# Designing a nanobody against D,D-heptose 1,7-bisphosphate phosphatase

The target, D,D-heptose 1,7-bisphosphate phosphatase: MKQKAIFLDRDGTLNIDHGYVHQIDDFEFIEGVIPTLRKLKQMGYLLVLVTNQSGIARGYFTEDQFLQLTEWFDWSLAEQGIDFDGLYYCPHHPDGIGEYKEDCDCRKPKAGMFIQAINDLNIDPTKSIMVGDKLEDLLAAENAGVKTKILVKTGKPVTDEGIKKADFVLDSLVDLPKML

The starting nanobody, numbered sequentially rather than by an antibody scheme: EVQLQASGGGLVQAGGSLRLSCAASGRISLLSTWAWFRQAPGKEREFVTAITLVGGRTSYTDSVKGRFTISRDNAKNTVYLEMNSLKPEDTAVYYCATTISYNGDGSYSPEDYDYWGQGTQVTVSS

Co-folded model of the target and the binder:
Amino acid sequence: MKQKAIFLDRDGTLNIDHGYVHQIDDFEFIEGVIPTLRKLKQMGYLLVLVTNQSGIARGYFTEDQFLQLTEWFDWSLAEQGIDFDGLYYCPHHPDGIGEYKEDCDCRKPKAGMFIQAINDLNIDPTKSIMVGDKLEDLLAAENAGVKTKILVKTGKPVTDEGIKKADFVLDSLVDLPKML
Amino acid sequence: EVQLQASGGGLVQAGGSLRLSCAASGRISLLSTWAWFRQAPGKEREFVTAITLVGGRTSYTDSVKGRFTISRDNAKNTVYLEMNSLKPEDTAVYYCATTISYNGDGSYSPEDYDYWGQGTQVTVSS
Repeated sequence: MKQKAIFLDRDGTLNIDHGYVHQIDDFEFIEGVIPTLRKLKQMGYLLVLVTNQSGIARGYFTEDQFLQLTEWFDWSLAEQGIDFDGLYYCPHHPDGIGEYKEDCDCRKPKAGMFIQAINDLNIDPTKSIMVGDKLEDLLAAENAGVKTKILVKTGKPVTDEGIKKADFVLDSLVDLPKML
Repeated sequence: EVQLQASGGGLVQAGGSLRLSCAASGRISLLSTWAWFRQAPGKEREFVTAITLVGGRTSYTDSVKGRFTISRDNAKNTVYLEMNSLKPEDTAVYYCATTISYNGDGSYSPEDYDYWGQGTQVTVSS
């Protein structure tokens, strides 16, 4: 039986976008997100993180620093009864340094992280939702066949192009369970 | 403390198939690596395959590529090994193992794994 999922951007959707967030002390969940994630799990959705992390490619922090923060993220939510089902990130950028200088298939708006998650977790994209704060989030989801694309106002300022691409525009992820 | 329970072994004819399971008694981090190792009589324990959900990565030793498939069911805290086209050379005790958390390098060495199951015997007859 294929699963339904909520694909989630990190910065500007789950946490406040302070720019290149890579330390626990700088990570701040947006108000109401934690109980919202719990509600979405209770409604039968897989929770799947899909995040571009170009700070790694730009040398602002290391991939290991990102993974240490992500370990904290995973256990912190688990302590509150919220188990994410998958975590996908892109450490690349065409203007990056060293091994991270790459025009890869995983960086949003390309669909690579979504396609990998769909295959790994047996997801039905036609029953699934993407929530992000940028046009690239919605384009990546569309390129992967994800049915519902939702733009939130908690991160980058919304654009006319983003609004046109979105199926719904919400003030915050907190408003999503009301629609389901 | 997590306990791992491997099962599904048995006796099978060459060319046959088996499915192994490894269930954990508690939560395993999504950043943790799950692996299968095997040990034939008189030989060292050798890496077979591994999976992690961070980045969706799987890896396989060359001798099993295309024949074995590792998968994970997060809801059941379980990993599986689907073994197809089995050969007498696959005869071994198969062990599942996990890391406690993210350990950096994605090692294929037994020393890098923190929890081990008791193993399940797979015997492939000619």

All structures and effects on binding here are computed, and none has been tested by experiment.

## The CDR1 and CDR3 side chains

Q: In the nanobody, Leu30 lies against target Asp74, Phe84 and Asp85, and Tyr102 against target Leu67. Their backbones hydrogen-bond to Asp74 and Glu71, respectively. What happens on mutating leucine 30 to glutamine and tyrosine 102 to glutamate?

A: The mutant is much less likely to bind, by the model, which cannot place it reliably. Losing hydrophobic packing may be responsible, as may adding an acid near acidic target residues. The starting design remains the parent.

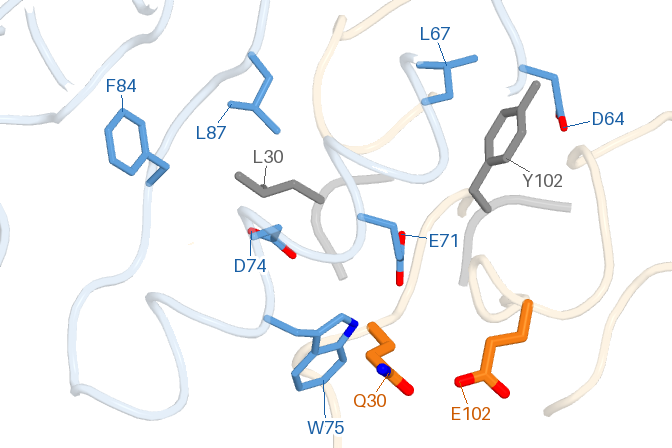
Leucine 30 to glutamine and tyrosine 102 to glutamate are overlaid on the parent's pose, with old side chains gray, new ones orange, and target residues such as Leu67, Asp74 and Phe84 blue. The close-ups each come from a single predicted structure, whose polar contacts are dashed; the text counts only contacts that most of the models share.

## CDR2 and position 31 of CDR1

Q: The backbone of binder Gly56, in CDR2, hydrogen-bonds to target Gln116. What does glycine 56 to lysine do?

A: It is predicted to weaken binding and is dropped. Lys56 forms a salt bridge with target Asp120, but accommodating a long side chain may cost more than the charge pair returns.

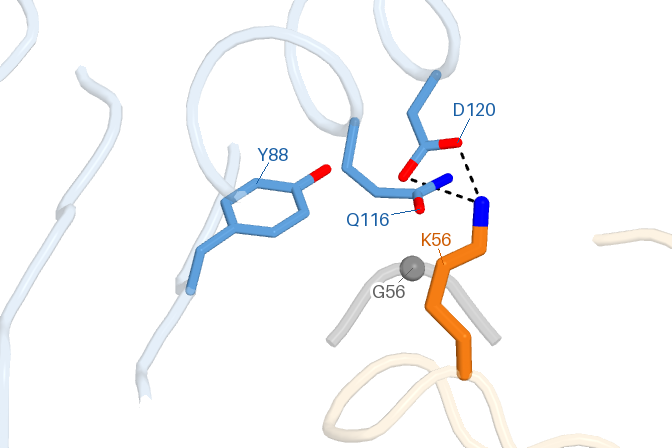
Glycine 56 to lysine is shown with target Tyr88, Gln116 and Asp120.

Q: Next door, binder Gly55 makes a backbone-to-backbone hydrogen bond with Leu87, in a target strand. How does glycine 55 to glutamine fare?

A: The mutation is computed to be favorable, and this mutant becomes the parent. Gln55 keeps that bond, rests against target Tyr89 and hydrogen-bonds to its backbone, probably fastening the loop along more of the strand.

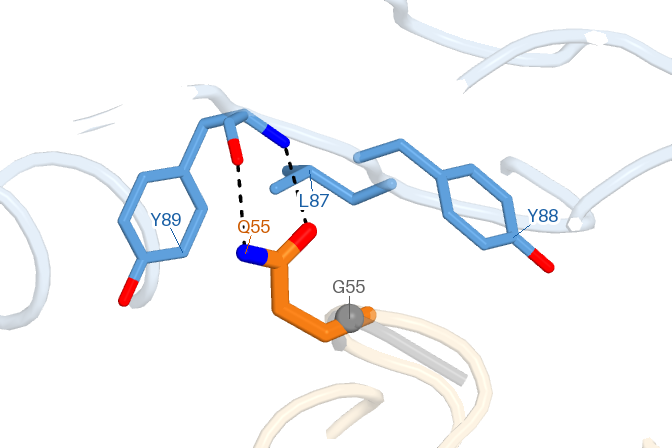
Glycine 55 to glutamine is shown with target Leu87, Tyr88 and Tyr89.

Q: Binder Leu31 sits against Leu67, Thr70 and Glu71 of a target helix, while binder Gly56 now only grazes target Tyr88 and Asp120. What about leucine 31 to threonine with glycine 56 to serine?

A: Together they are predicted to strengthen binding, and both are kept. Thr31 still touches Thr70 and Glu71 and adds a hydrogen bond to Glu71, while Ser56 makes one to Asp120. Small hydroxyl side chains seem to suit these carboxylates, though their separate contributions are unknown.

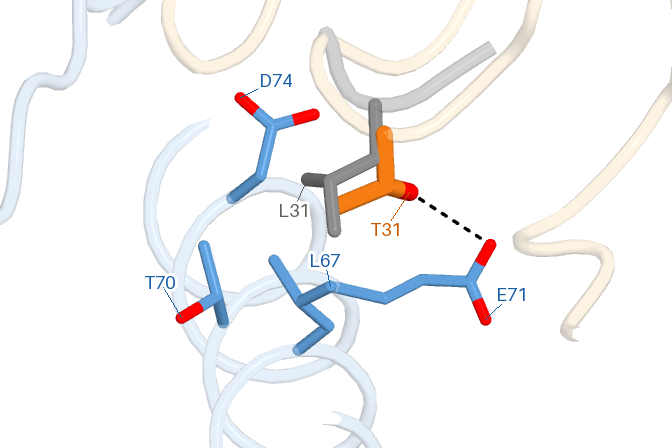
Leucine 31 to threonine is shown with target Leu67, Thr70 and Glu71.

Q: With these binder hydroxyls bonded to target Glu71 and Asp120, what follows from threonine 31 to arginine and serine 56 to isoleucine?

A: Predicted binding weakens sharply, so the parent stays. No dependable binding arrangement emerges. Both hydroxyls are gone, and the larger replacements may crowd the interface.

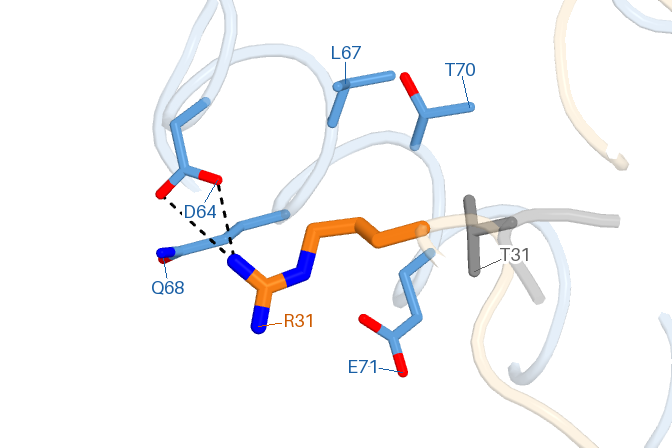
Threonine 31 to arginine is shown with target Asp64, Leu67 and Glu71.

Q: In CDR1, Ser29 hydrogen-bonds to target Asp74 and touches Trp75. Binder Gln55 holds the target strand from Leu87 to Tyr89. What do serine 29 to aspartate and glutamine 55 to leucine do?

A: The pair is computed to be highly unfavorable and is discarded. The nanobody's placement becomes uncertain. Plausibly, Asp29 repels Asp74, and leucine cannot supply glutamine's side-chain hydrogen bond.

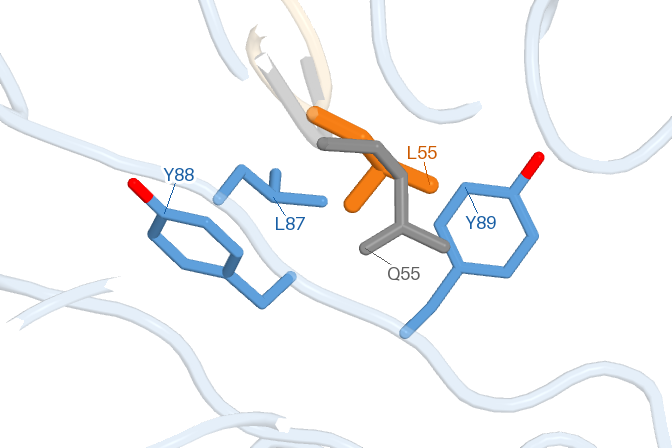
Glutamine 55 to leucine is overlaid on the parent's pose beside target Leu87, Tyr88 and Tyr89.

Q: Binder Ser56 hydrogen-bonds to target Asp120. How does serine 56 to glutamate fare alone?

A: It is predicted to be very harmful, and serine stays. Glu56 puts a negative charge beside Asp120. Binder Arg72 gains a salt bridge to that aspartate, but binder Thr31 and Tyr102 lose their hydrogen bonds to target Glu71, and framework Asn74 loses its bond to target Asp85. Local repulsion appears to disturb distant contacts.

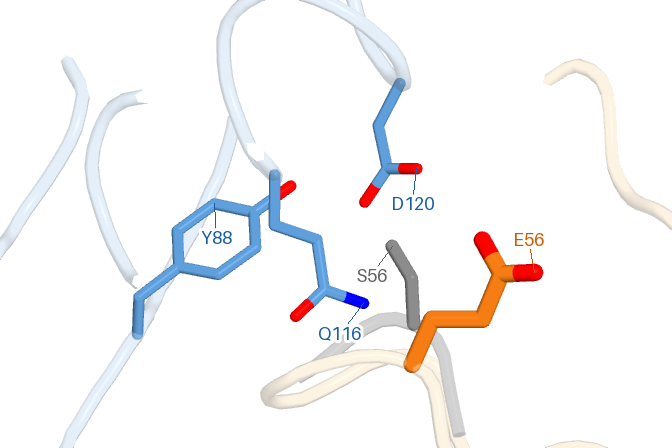
Serine 56 to glutamate is shown with target Tyr88, Gln116 and Asp120.

Q: Binder Val54 rests on target Leu87 and Tyr89, and binder Ser56 bonds to target Asp120. What comes of valine 54 to lysine with serine 56 to aspartate?

A: By the model, this mutant is less likely to bind, and it is set aside. Lys54 touches target Glu63 and Leu67 and forms a salt bridge with Asp64, while Asp56 has no lasting partner. Binder Leu53 reaches target Leu67, and binder Arg57 pairs with target Asp120. However, binder Gln55 loses both hydrogen bonds to the strand, which may outweigh those gains.

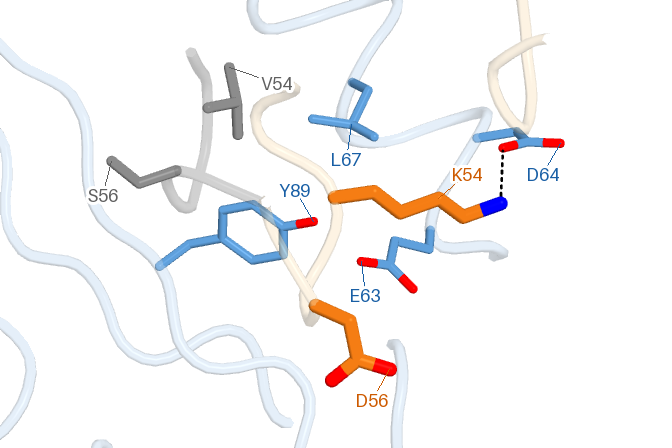
Valine 54 to lysine and serine 56 to aspartate are shown near target Glu63, Asp64 and Leu67, with the parent overlaid on the mutant's pose.

## The loops facing the acidic helix

Q: Binder Ser29 bonds to target Asp74 and touches Trp75, whereas Thr52, in CDR2, has no consistent target contact. What do serine 29 to glycine and threonine 52 to arginine bring?

A: They are predicted to be helpful, and both enter the parent. Gly29 only brushes Asp74 and Trp75, while Arg52 lies against target Leu67. Arginine's reach and charge may suit this acidic helix, or glycine may relax CDR1.

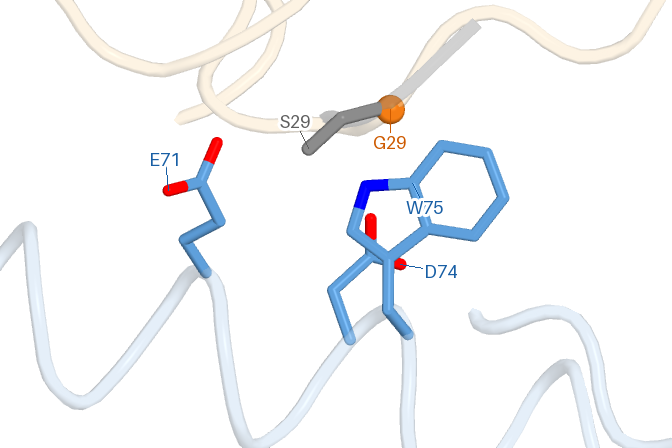
Serine 29 to glycine is shown with target Glu71, Asp74 and Trp75.

Q: In CDR1, Arg27 forms salt bridges with target Asp74 and Asp83 and leans on Trp75 and Ala78. In CDR2, Arg57 now pairs with target Glu63. What about arginine 27 to methionine with arginine 57 to valine?

A: Binding is predicted to weaken greatly, so both arginines stay. The nanobody docks differently, with Met27 against target Gln116 and Val57 without a stable contact. The lost charge pairs probably help orient the parent.

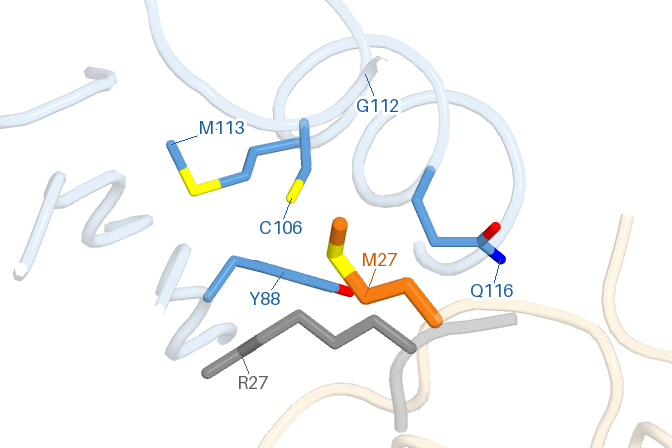
Arginine 27 to methionine is shown near target Tyr88, Met113 and Gln116, with the parent overlaid on the mutant's pose.

Q: Binder Thr31 touches target Thr70 and bonds to Glu71, and binder Arg57 pairs with target Glu63. How do threonine 31 to valine and arginine 57 to tyrosine compare?

A: They are computed to be unfavorable and are not kept. The nanobody shifts. Val31 preserves the packing without the hydrogen bond, and Tyr57 finds no regular partner. Either missing polar interaction could account for the result.

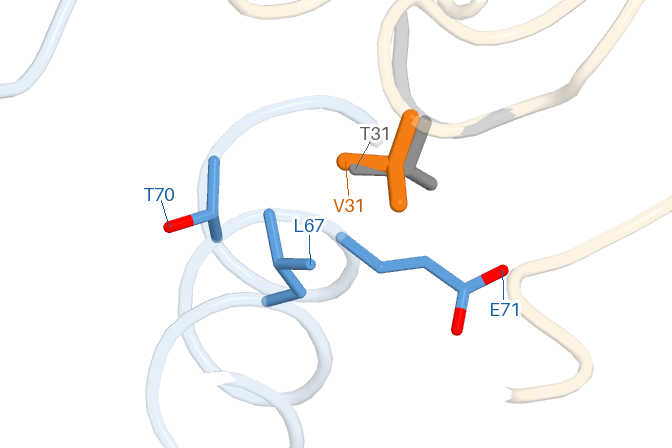
Threonine 31 to valine is shown with target Leu67, Thr70 and Glu71.

Q: Binder Tyr102 now lies along target Asp64, Leu67 and Gln68, hydrogen-bonding to Asp64 and, like binder Thr31, to Glu71. What happens with threonine 31 to aspartate and tyrosine 102 to histidine?

A: The model finds this mutant far less likely to bind, leaving the parent in place. Asp31 touches Leu67 and sits against the like-charged Glu71. His102 keeps only the Asp64 bond and the Leu67 contact. Repulsion and reduced packing probably outweigh a new hydrogen bond from binder Arg52 to target Tyr89.

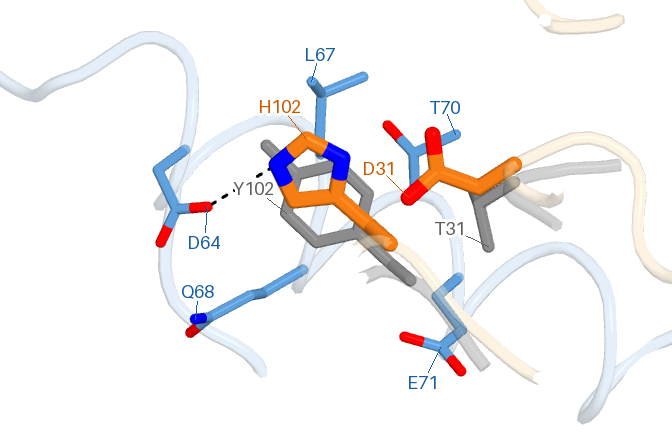
Threonine 31 to aspartate and tyrosine 102 to histidine are shown with target Asp64, Leu67 and Glu71.

## Along CDR1 and its neighboring loops

Q: Binder Leu30 nestles against target Asp74 and Phe84, its backbone bonded to Asp74. Gly104, in CDR3, just skims target Asp64. What follows from leucine 30 to glutamate and glycine 104 to leucine?

A: The combination is predicted to be severely harmful and is dropped. The model gives no trustworthy placement. Glutamate may be repelled by Asp74, and leucine may not fit where glycine does.

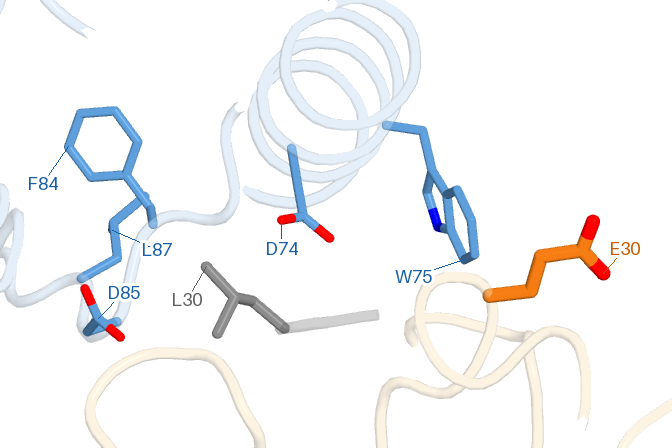
Leucine 30 to glutamate is overlaid on the parent's pose beside target Asp74, Phe84 and Asp85.

Q: Binder Gly29 lightly touches target Asp74 and Trp75, while binder Gln55 hydrogen-bonds to target Leu87, Tyr89 and now Gln116. What about glycine 29 to lysine with glutamine 55 to asparagine?

A: The computed effect is strongly unfavorable, and neither is kept. Lys29 meets Trp75. Asn55 touches and bonds to Tyr89 but loses Leu87 and Gln116. Binder Leu30 and Arg72 gain contacts with target Gly86 and Asp120, respectively, yet binder Arg27 leaves target Trp75 and Ala78, and binder Thr31 loses its bond to target Glu71. The shorter amide or the bulkier lysine may unseat both loops.

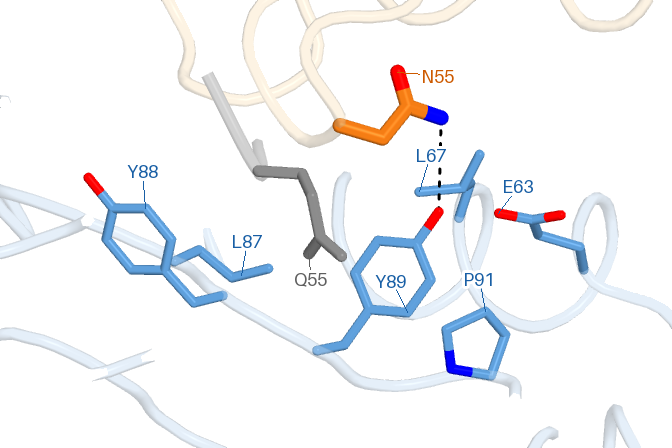
Glutamine 55 to asparagine is shown with target Leu87, Tyr88 and Tyr89.

Q: Binder Thr31 fits against target Thr70 and Glu71, hydrogen-bonding to the latter. What does threonine 31 to isoleucine do alone?

A: It is predicted to weaken binding greatly, so threonine stays. The model cannot settle on a binding arrangement. Losing the hydroxyl while enlarging a beta-branched side chain may be the cause, though the contacts do not explain why the starting design accommodates leucine here.

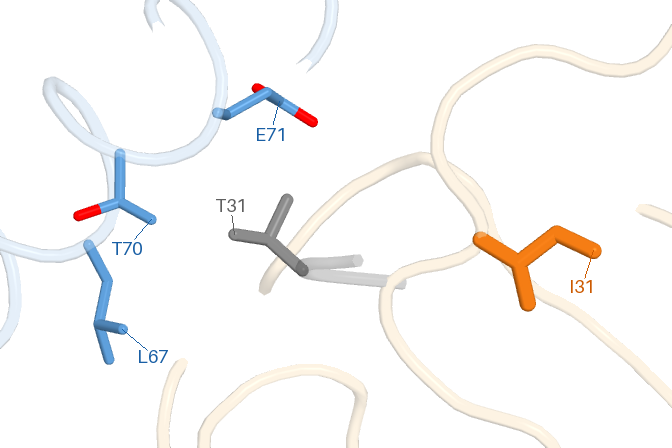
Threonine 31 to isoleucine is overlaid on the parent's pose beside target Leu67, Thr70 and Glu71.

## The whole interface

The best design carries serine 29 to glycine, leucine 31 to threonine, threonine 52 to arginine, glycine 55 to glutamine and glycine 56 to serine. By the model, it is far more likely to bind than the starting nanobody, and its interface is predicted with confidence.

Its sequence: EVQLQASGGGLVQAGGSLRLSCAASGRIGLTSTWAWFRQAPGKEREFVTAIRLVQSRTSYTDSVKGRFTISRDNAKNTVYLEMNSLKPEDTAVYYCATTISYNGDGSYSPEDYDYWGQGTQVTVSS

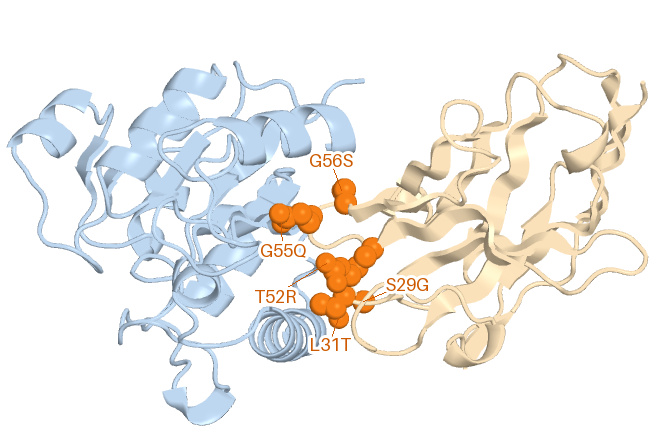
The final complex shows the target in pale blue, the nanobody in pale orange and the mutated side chains as orange spheres.

Along the target's acidic helix, the predictions favor positive charges and hydrogen-bond donors: binder Arg27 facing target Asp74 and nearby Asp83, binder Arg57 facing target Glu63, and the small hydroxyl of binder Thr31 at target Glu71. Hydrophobic packing comes from binder Leu30 on target Phe84, and from binder Val54 and Tyr102 around target Leu67. The binder's Gly29 and Arg52 are supported only as a pair.

At the target strand, the predictions favor glutamine at binder position 55, bonded to the backbones of Leu87 and Tyr89, and a small, neutral serine at 56 facing target Tyr88 and Asp120. Framework Asn74 adds a bond to the backbone of target Asp85.

The predictions disfavor new acids in these loops, long side chains at 56 and isoleucine at 31, although most evidence against acids comes from double mutants. They also disfavor trading established hydrogen bonds for new salt bridges.